Edits to a minibinder against a DUF4054 domain-containing protein

The target was a DUF4054 domain-containing protein.

Target sequence: MVADKEFYYSTYHGKLSEADVEGCLARAEYMLHSLTLDRLQDGAWEQDETLAKCVRMAHCALADAQHAQDTAVLAGGKVTSESVGNWSRSVQQDDAQTGSFERRCLRIAAQYIPIRSGLLYRGVSGC

Starting minibinder: NSPSERADLKDQRSLMEKMIDALEKGKNADEYYNKLLPYFKKYPNAFPDLSKRLDKAYLQYLAQ

Here is the predicted structure of the unmutated complex.
């Protein structure tokens, strides 16, 4: 576990409900490992207190992003047929850009995890 | 500062500036990053303002 519920509320000051927080953190942890290309497995990030906090803050922000994505998917499935113009286009962009969620998550994580850590940079050839 | 440390830091600064420029232009920065990794390990606290600029450049690159 990278960040637990206690870190999410007490340090990150997150606003997810108790009903949602553990599930969103669990799924966000898989996203975090994907974005960092499994570079967290050796545990070195945890021995630097500053980097560990950055990584845990990123995990929490990804939990919020996961919840927002879940909400958008439910709204998109139900409301698309009733939308007019602008709103319908917005929902359709989310559906058509399924891969864009992963890119948004990478951008979110990059706000917390410094490039010099070696954990997050993936470049144009980056895989 | 030893002469080899001064040479290292000059090289690190130059590479950081080149990486920032490449990212701001949406260009491949992999060569610069790979050369910087040993310097980030050896001098973890060098050039904190450039490090912040580098993080910002990567965020801008990701927003494209």
């Amino acid at each position: 576990m990278v960040a637990d519920k206690e870190f999410y509320y007490s340090t990150y000051h997150g606003k997810l409900s108790e009903a949602d927080v553990e599930g969103c953190l669990a799924r966000a942890e898989y996203m975090l490992h994907s974005l960092t290309l499994d570079r967290l497995q050796d545990g070195a990030w945890e021995q630097d207190e500053t980097l560990a906090k950055c990584v845990r803050m990123a995990h929490c922000a990804l939990a919020d992003a996961q919840h927002a994505q879940d909400t958008a998917v439910l709204a998109g499935g139900k409301v698309t047929s009733e939308s007019v113009g602008n709103w319908s286009r917005s929902v359709q962009q989310d559906d058509a850009q399924t891969g864009s969620f992963e890119r948004r998550c990478l951008r979110i994580a990059a706000q917390y995890i410094p490039i010099r850590s070696g954990l997050l940079y993936r470049g144009v050839s980056g895989c | 500062n030893s002469p080899s440390e001064r040479a290292d830091l000059k090289d690190q600064r130059s590479l950081m500036e080149k990486m920032i420029d490449a990212l701001e232009k949406g260009k491949n920065a992999d060569e610069y990053y790979n050369k910087l990794l040993p310097y980030f390990k050896k001098y973890p606290n060098a050039f904190p303002d450039l490090s912040k600029r580098l993080d910002k450049a990567y965020l801008q690159y990701l927003a494209q």

All structures described here were computed models of target and binder together, and every outcome was a prediction from them rather than a measurement.

1. The Y33E mutant improved predicted binding over the starting design. In the binder's second helix, Tyr33 had hydrogen-bonded to the backbone of target Ile115 and Gly118 and packed against Ile115 and Tyr121. Glu33 kept only the Tyr121 contact. Binder Leu37 now packed on that ring, while Met19 lost its packing there, Asp30 lost a hydrogen bond to it, and Asp55 left target Pro114. The contacts alone did not explain the gain, though the smaller side chain may have made room for Leu37. This became the best design so far.

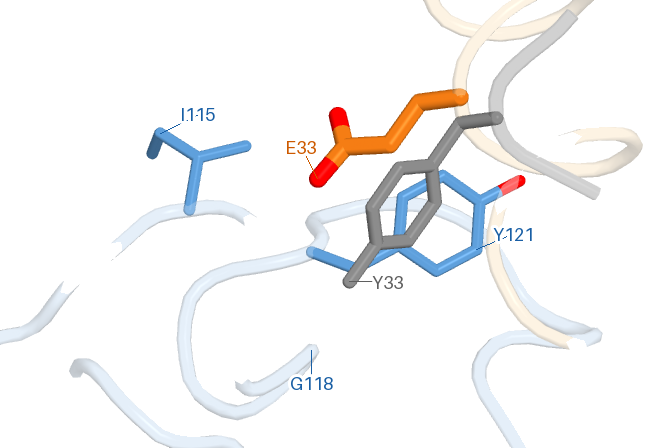
The Y33E edit beside target Ile115, Gly118 and Tyr121, with the old side chain gray, the new one orange and target residues blue. Here and below, any dashes link polar atoms that lie close in one sampled model; some don't hold up in repeat predictions, and the text doesn't count them.

2. With M19F, predicted binding was greatly reduced. Met19, in the binder's first helix, had only grazed target Ile115, and the mutant could not be placed on the target with confidence. A rigid ring in place of a flexible chain may have disturbed the packing of the binder's own helices. The edit was dropped.

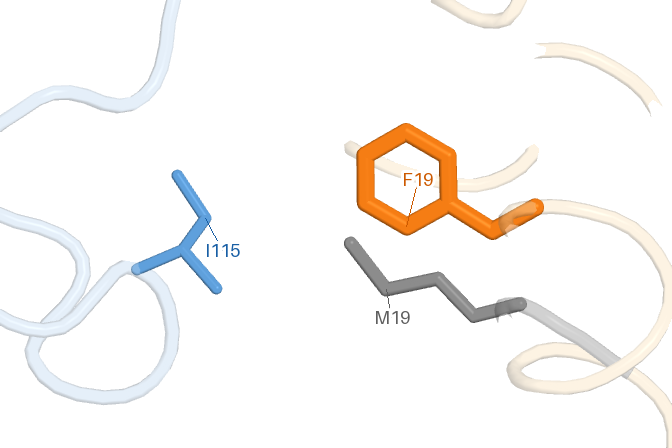
The M19F edit with target Ile115.

3. K41E lowered predicted binding sharply. Lys41, in the binder's second helix, had made no lasting contact with the target, yet reversing its charge left the complex without a reliable model. The contacts offered no explanation, and lysine stayed.

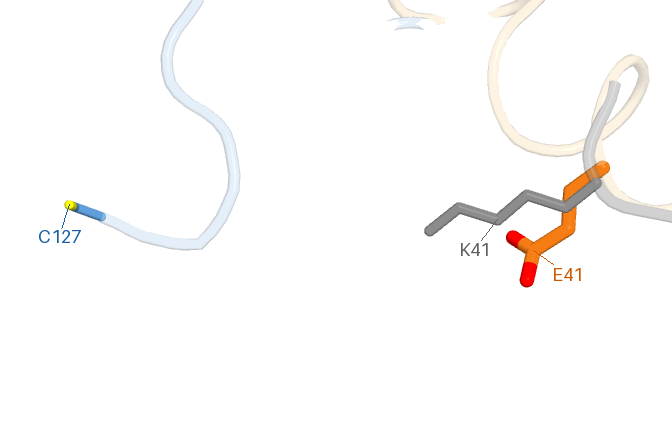
The K41E edit with target Cys127.

4. For Y43V+P44I+D55N+L62H, predicted binding fell far below the best design so far, and no dependable pose emerged. In the binder's loop, Tyr43 had no steady target contact and Pro44 merely brushed target Arg116. In its third helix, Asp55 had hydrogen-bonded to the backbone of target Ile115, while Leu62 had packed on target Leu106 and Arg107 and made a backbone hydrogen bond to Arg103. The latter two edits were the likelier causes, but none could be singled out, and all were discarded.

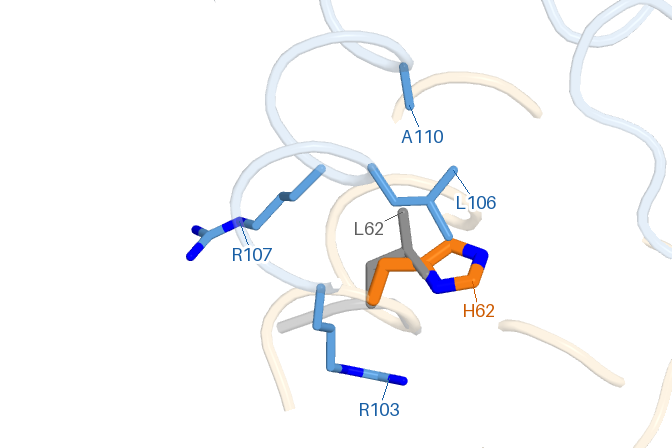
The L62H edit, laid onto the earlier design's pose, with target Arg103, Leu106, Arg107 and Ala110.

5. L62E alone brought a large reduction in predicted binding, again leaving the binder's placement uncertain. Binder Leu62 had rested on a largely nonpolar surface formed by target Leu106 and the side chain of Arg107. Nearby arginines might seem to invite a carboxylate, but the result suggested that they could not make up for losing leucine's packing. Leu62 was retained.

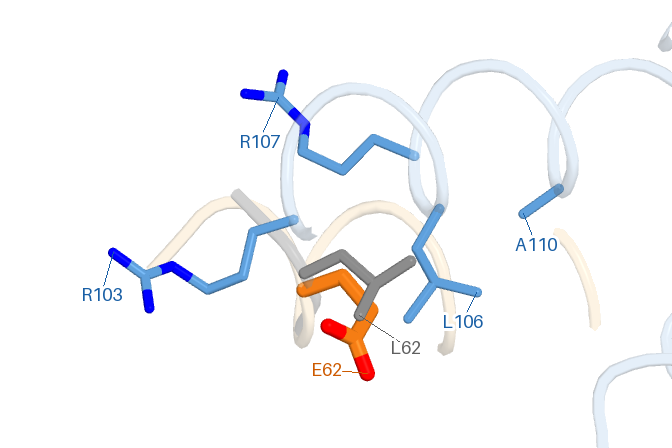
The L62E edit with target Arg103, Leu106, Arg107 and Ala110.

6. The P44Q mutant showed reduced predicted binding. Binder Gln44 made a backbone hydrogen bond to target Arg116, which the proline had only just reached, but binder Asp30 stopped packing on target Tyr121. That loss, or greater flexibility in a loop without its proline, may have outweighed the new bond. Proline was kept.

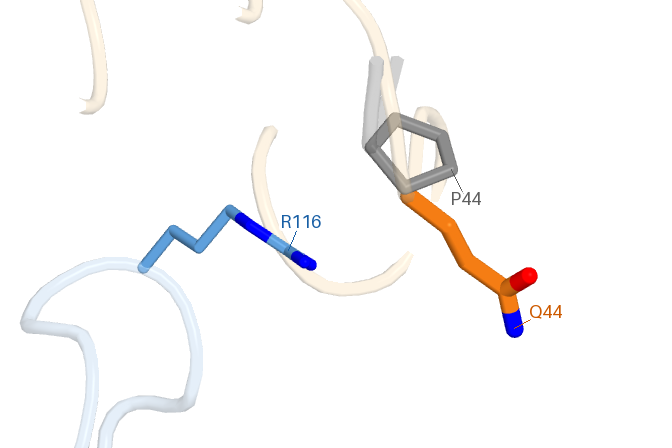
The P44Q edit with target Arg116.

7. With L62F, predicted binding dropped steeply, and the model gave no trustworthy arrangement of the two chains. Phenylalanine preserved the hydrophobic character of binder Leu62, so that property was evidently insufficient. The surface at target Leu106 and Arg107 probably suited a compact, branched side chain better than a flat ring. The edit was set aside.

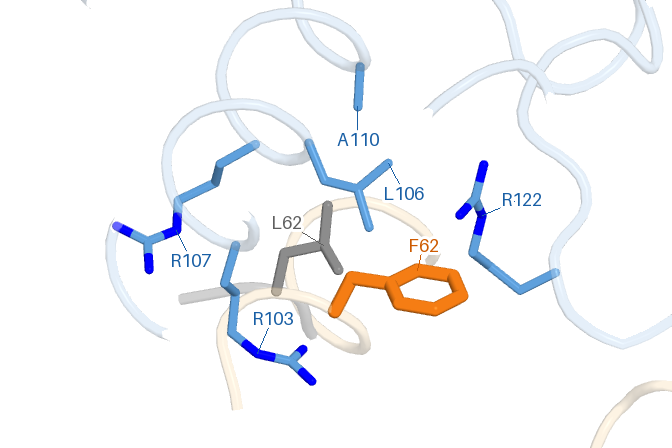
The L62F edit with target Arg103, Leu106, Arg107, Ala110 and Arg122.

8. L59M left predicted binding much reduced. Leu59, in the binder's third helix, had packed against Arg107, Ala110 and Gln111 of a target helix. Met59 kept Ala110 and Gln111 but lost Arg107, and a new contact between binder Glu33 and target Ile115 did not compensate. The unbranched chain seemed to cover this patch less completely, so leucine remained.

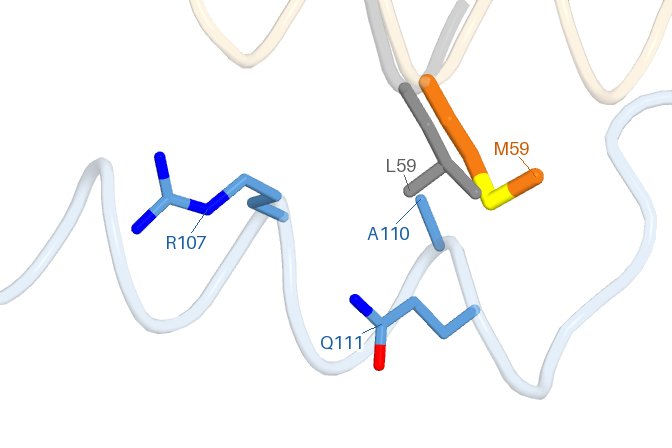
The L59M edit with target Arg107, Ala110 and Gln111.

9. For F40W, predicted binding improved. Phe40, in the binder's second helix, had packed on target Arg116, whereas Trp40 reached both Arg116 and Ile115. The broader indole probably covered more of the isoleucine while still lying against the arginine, a common partner for aromatic rings. Trp40 joined Glu33 in the best design so far.

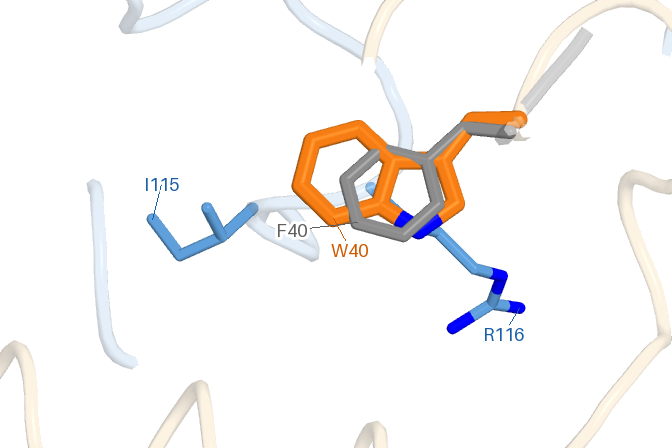
The F40W edit with target Ile115 and Arg116.

10. D8E+N28D+P48D+L54I gave improved predicted binding. Binder positions 8, in the first helix, and 28, in a loop, had no steady target contact before or after. In the third helix, Asp48 formed a salt bridge with target Arg116 where proline had offered nothing, and Ile54 packed on target Ile115 as leucine had. Binder Ser51 also came to rest against Arg116, and Asn34 hydrogen-bonded to target Tyr121. The salt bridge was a plausible contributor, but no edit was tested alone. All were carried forward.

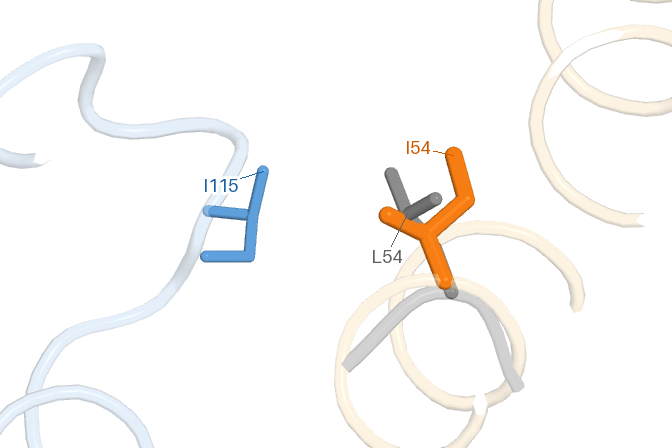
The L54I edit with target Ile115.

11. L62F, now made in this updated background, greatly reduced predicted binding once more. This time the modeled contacts could be read. Binder Phe62 still packed on target Leu106 and Arg107, but the backbone hydrogen bond to Arg103 was gone, and binder Tyr58 lost target Ala110. Binder Asp30 gained packing and a hydrogen bond at target Tyr121 without rescuing the mutant. The ring may have unseated the end of the third helix, and Leu62 stayed.

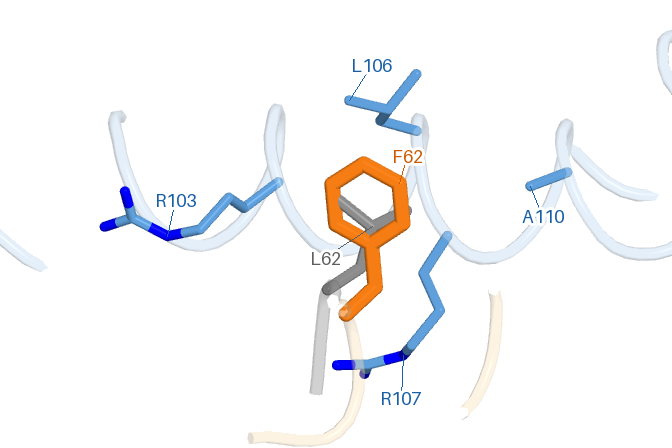
The L62F edit with target Arg103, Leu106, Arg107 and Ala110.

12. With L62W, predicted binding was far below that of the best design so far. Binder Trp62 kept target Leu106 and reached Ala110 and Ile115, giving up Arg107 and the bond to Arg103. As with phenylalanine, binder Tyr58 lost Ala110 while Asp30 engaged target Tyr121. The indole appeared to intrude on surface that Tyr58 had used. Together with the glutamate and phenylalanine results, this suggested a need for leucine's shape as well as its nonpolar character. The edit was not kept.

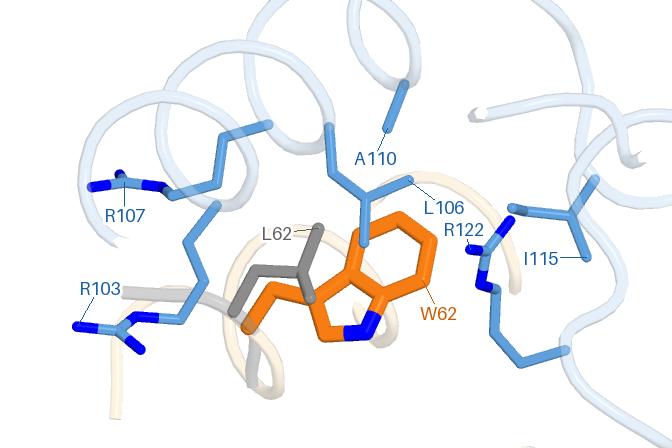
The L62W edit with target Arg103, Leu106, Arg107, Ala110, Ile115 and Arg122.

13. D11E+E33Y+A46K+I54L caused a large fall in predicted binding. The restored binder Tyr33 hydrogen-bonded to the backbone of target Gly118 and packed on Tyr121, Lys46 in the loop made a backbone hydrogen bond to target Arg116, Leu54 stayed on target Ile115, and Glu11 made no steady contact. Binder Met19 and Asp30 gained contacts with Tyr121, and Ser51 a hydrogen bond to Arg116, but Asn34 and Leu37 lost Tyr121 and Tyr58 lost target Ala110. The result agreed with the earlier preference for Glu33 without isolating it, and the set was dropped.

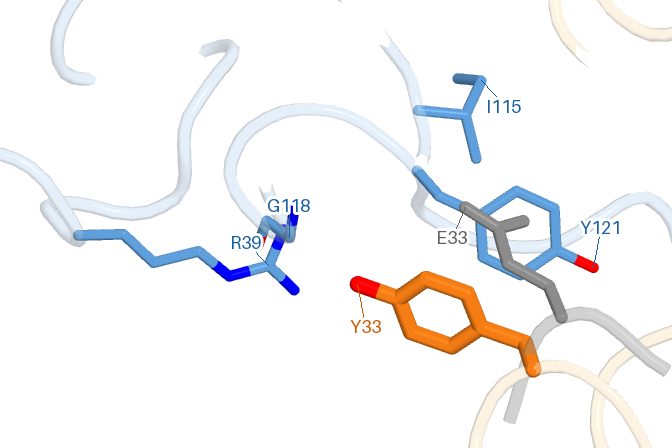
The E33Y edit with target Arg39, Ile115, Gly118 and Tyr121.

14. The L59F mutant had reduced predicted binding. Binder Phe59 packed on target Arg107 and Gln111 but missed Ala110. Methionine had given up one part of this patch and phenylalanine gave up another, suggesting that leucine's branched end was the better shape for spanning it. Leu59 was retained.

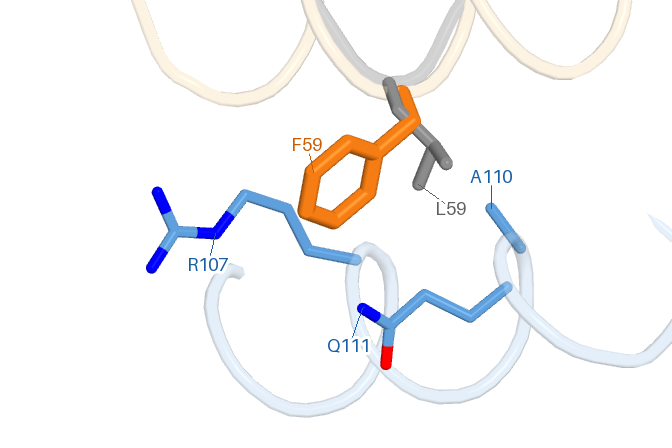
The L59F edit with target Arg107, Ala110 and Gln111.

15. With Q12M+N34R+A46K, predicted binding was improved. Binder Met12, in the first helix, had no steady target contact, and Lys46 lost alanine's faint contact with target Arg116. Arg34, in the second helix, only brushed target Tyr121, to which asparagine had hydrogen-bonded, while binder Asp30 now packed on that tyrosine and hydrogen-bonded to it. Since Asp30 had done likewise in poorer mutants, the contacts did not clearly explain the gain or credit any one edit. The mutant became the best design so far.

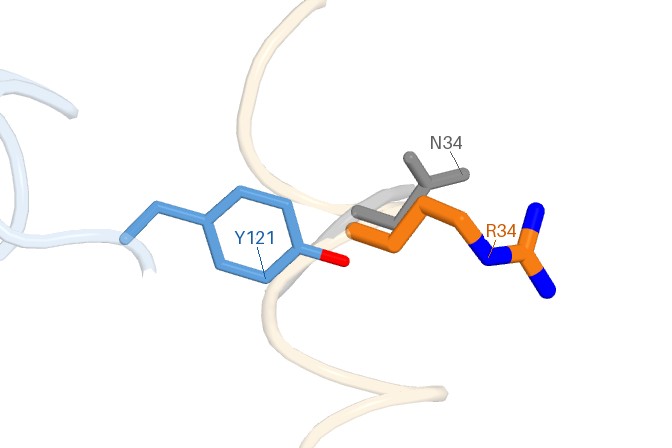
The N34R edit with target Tyr121.

16. E33V reduced predicted binding. Binder Val33 packed on target Tyr121 just as glutamate had, so the contacts did not account for the difference. Valine's lower helix propensity or the missing negative charge may have mattered. Glutamate, now favored over both a large aromatic and a small aliphatic residue, was kept.

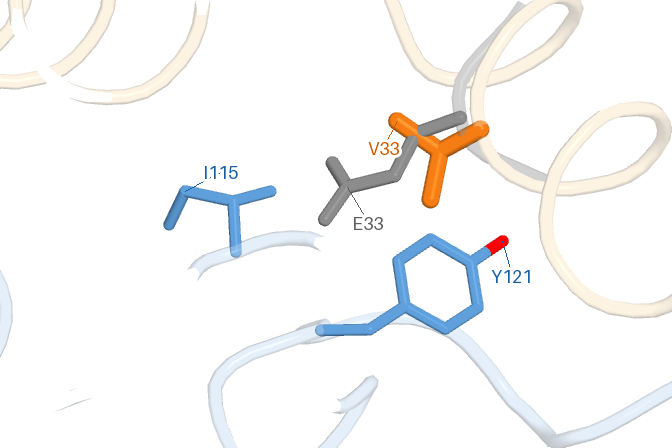
The E33V edit with target Ile115 and Tyr121.

17. For D30L+R34V+W40E+Y58H, predicted binding was severely reduced, with no convincing model of the complex. The edits replaced binder Asp30 and Arg34 beside target Tyr121, Trp40 against target Ile115 and Arg116, and Tyr58, in the third helix, against target Ala110 and Ile115. Trading both large aromatics around Ile115 for smaller polar residues was probably costly, though the effects could not be separated. None was adopted.

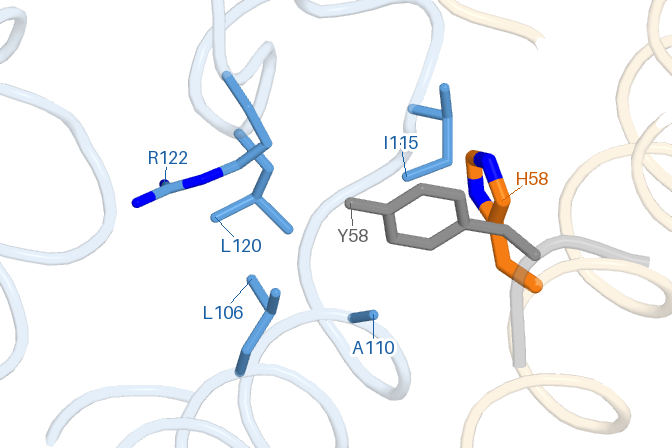
The Y58H edit, laid onto the earlier design's pose, with target Leu106, Ala110, Ile115, Leu120 and Arg122.

18. M19K+I54F+L59V+A63L produced a large drop in predicted binding and left the pose unresolved. Binder Ile54 had packed on target Ile115, and Leu59 across target Arg107, Ala110 and Gln111. Binder Met19 and Ala63 had made only glancing contact with Ile115 and Arg107, respectively. Valine may have been too short at 59, phenylalanine too bulky at 54, or lysine unsuited to the nonpolar position 19, but no single cause was established. The set was discarded.

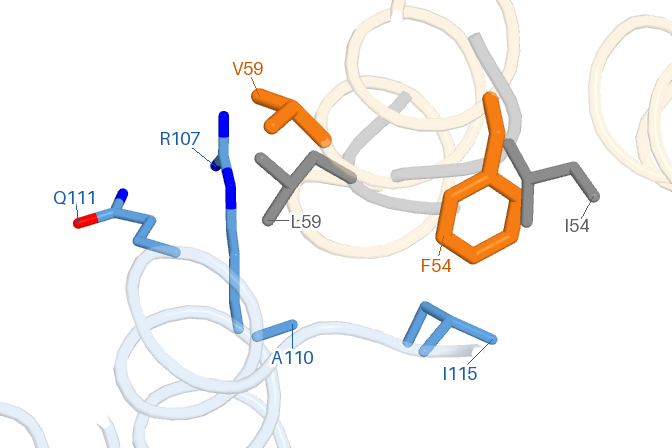
The L59V and I54F edits, laid onto the earlier design's pose, with target Arg107, Ala110, Gln111 and Ile115.

The best design overall was mutant 15, which carried D8E+Q12M+N28D+Y33E+N34R+F40W+A46K+P48D+L54I. Its predicted binding was greatly improved over the start, and its interface was modeled with confidence.

Final minibinder: NSPSERAELKDMRSLMEKMIDALEKGKDADEYERKLLPYWKKYPNKFDDLSKRIDKAYLQYLAQ

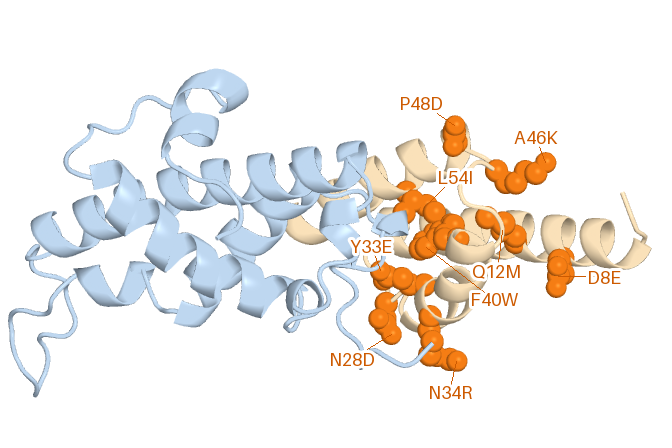
The whole final complex, with the target pale blue, the binder pale orange and the side chains that differ from the start as orange spheres.

Against the target helix running from Arg103 to Gln111, the predictions favored leucine at binder positions 59 and 62. Leu59 spanned target Arg107, Ala110 and Gln111, and Leu62 packed on Leu106 and Arg107 while its backbone bonded to Arg103. Aromatic rings fared worse at both positions, as did methionine at 59 and glutamate at 62.

Around target Ile115, the favored design supplied nonpolar cover from binder Trp40, Ile54 and Tyr58, with Asp55 bonding to the target backbone. Target Arg116 met binder Trp40, Ser51, the backbone of Pro44 and the carboxylate of Asp48. Target Tyr121 was held by binder Asp30, Glu33 and Leu37. Of these choices, tryptophan at 40, glutamate at 33 and proline at 44 had support from single edits, whereas Asp48 and Ile54 were favored only as part of a group.

The predictions also argued against phenylalanine at binder position 19 and glutamate at 41, although the original residues there made little or no target contact. Added bulk helped beside target Ile115 and Arg116 at position 40, but elsewhere the models tended to favor preserving a close fit over larger side chains or extra hydrogen bonds.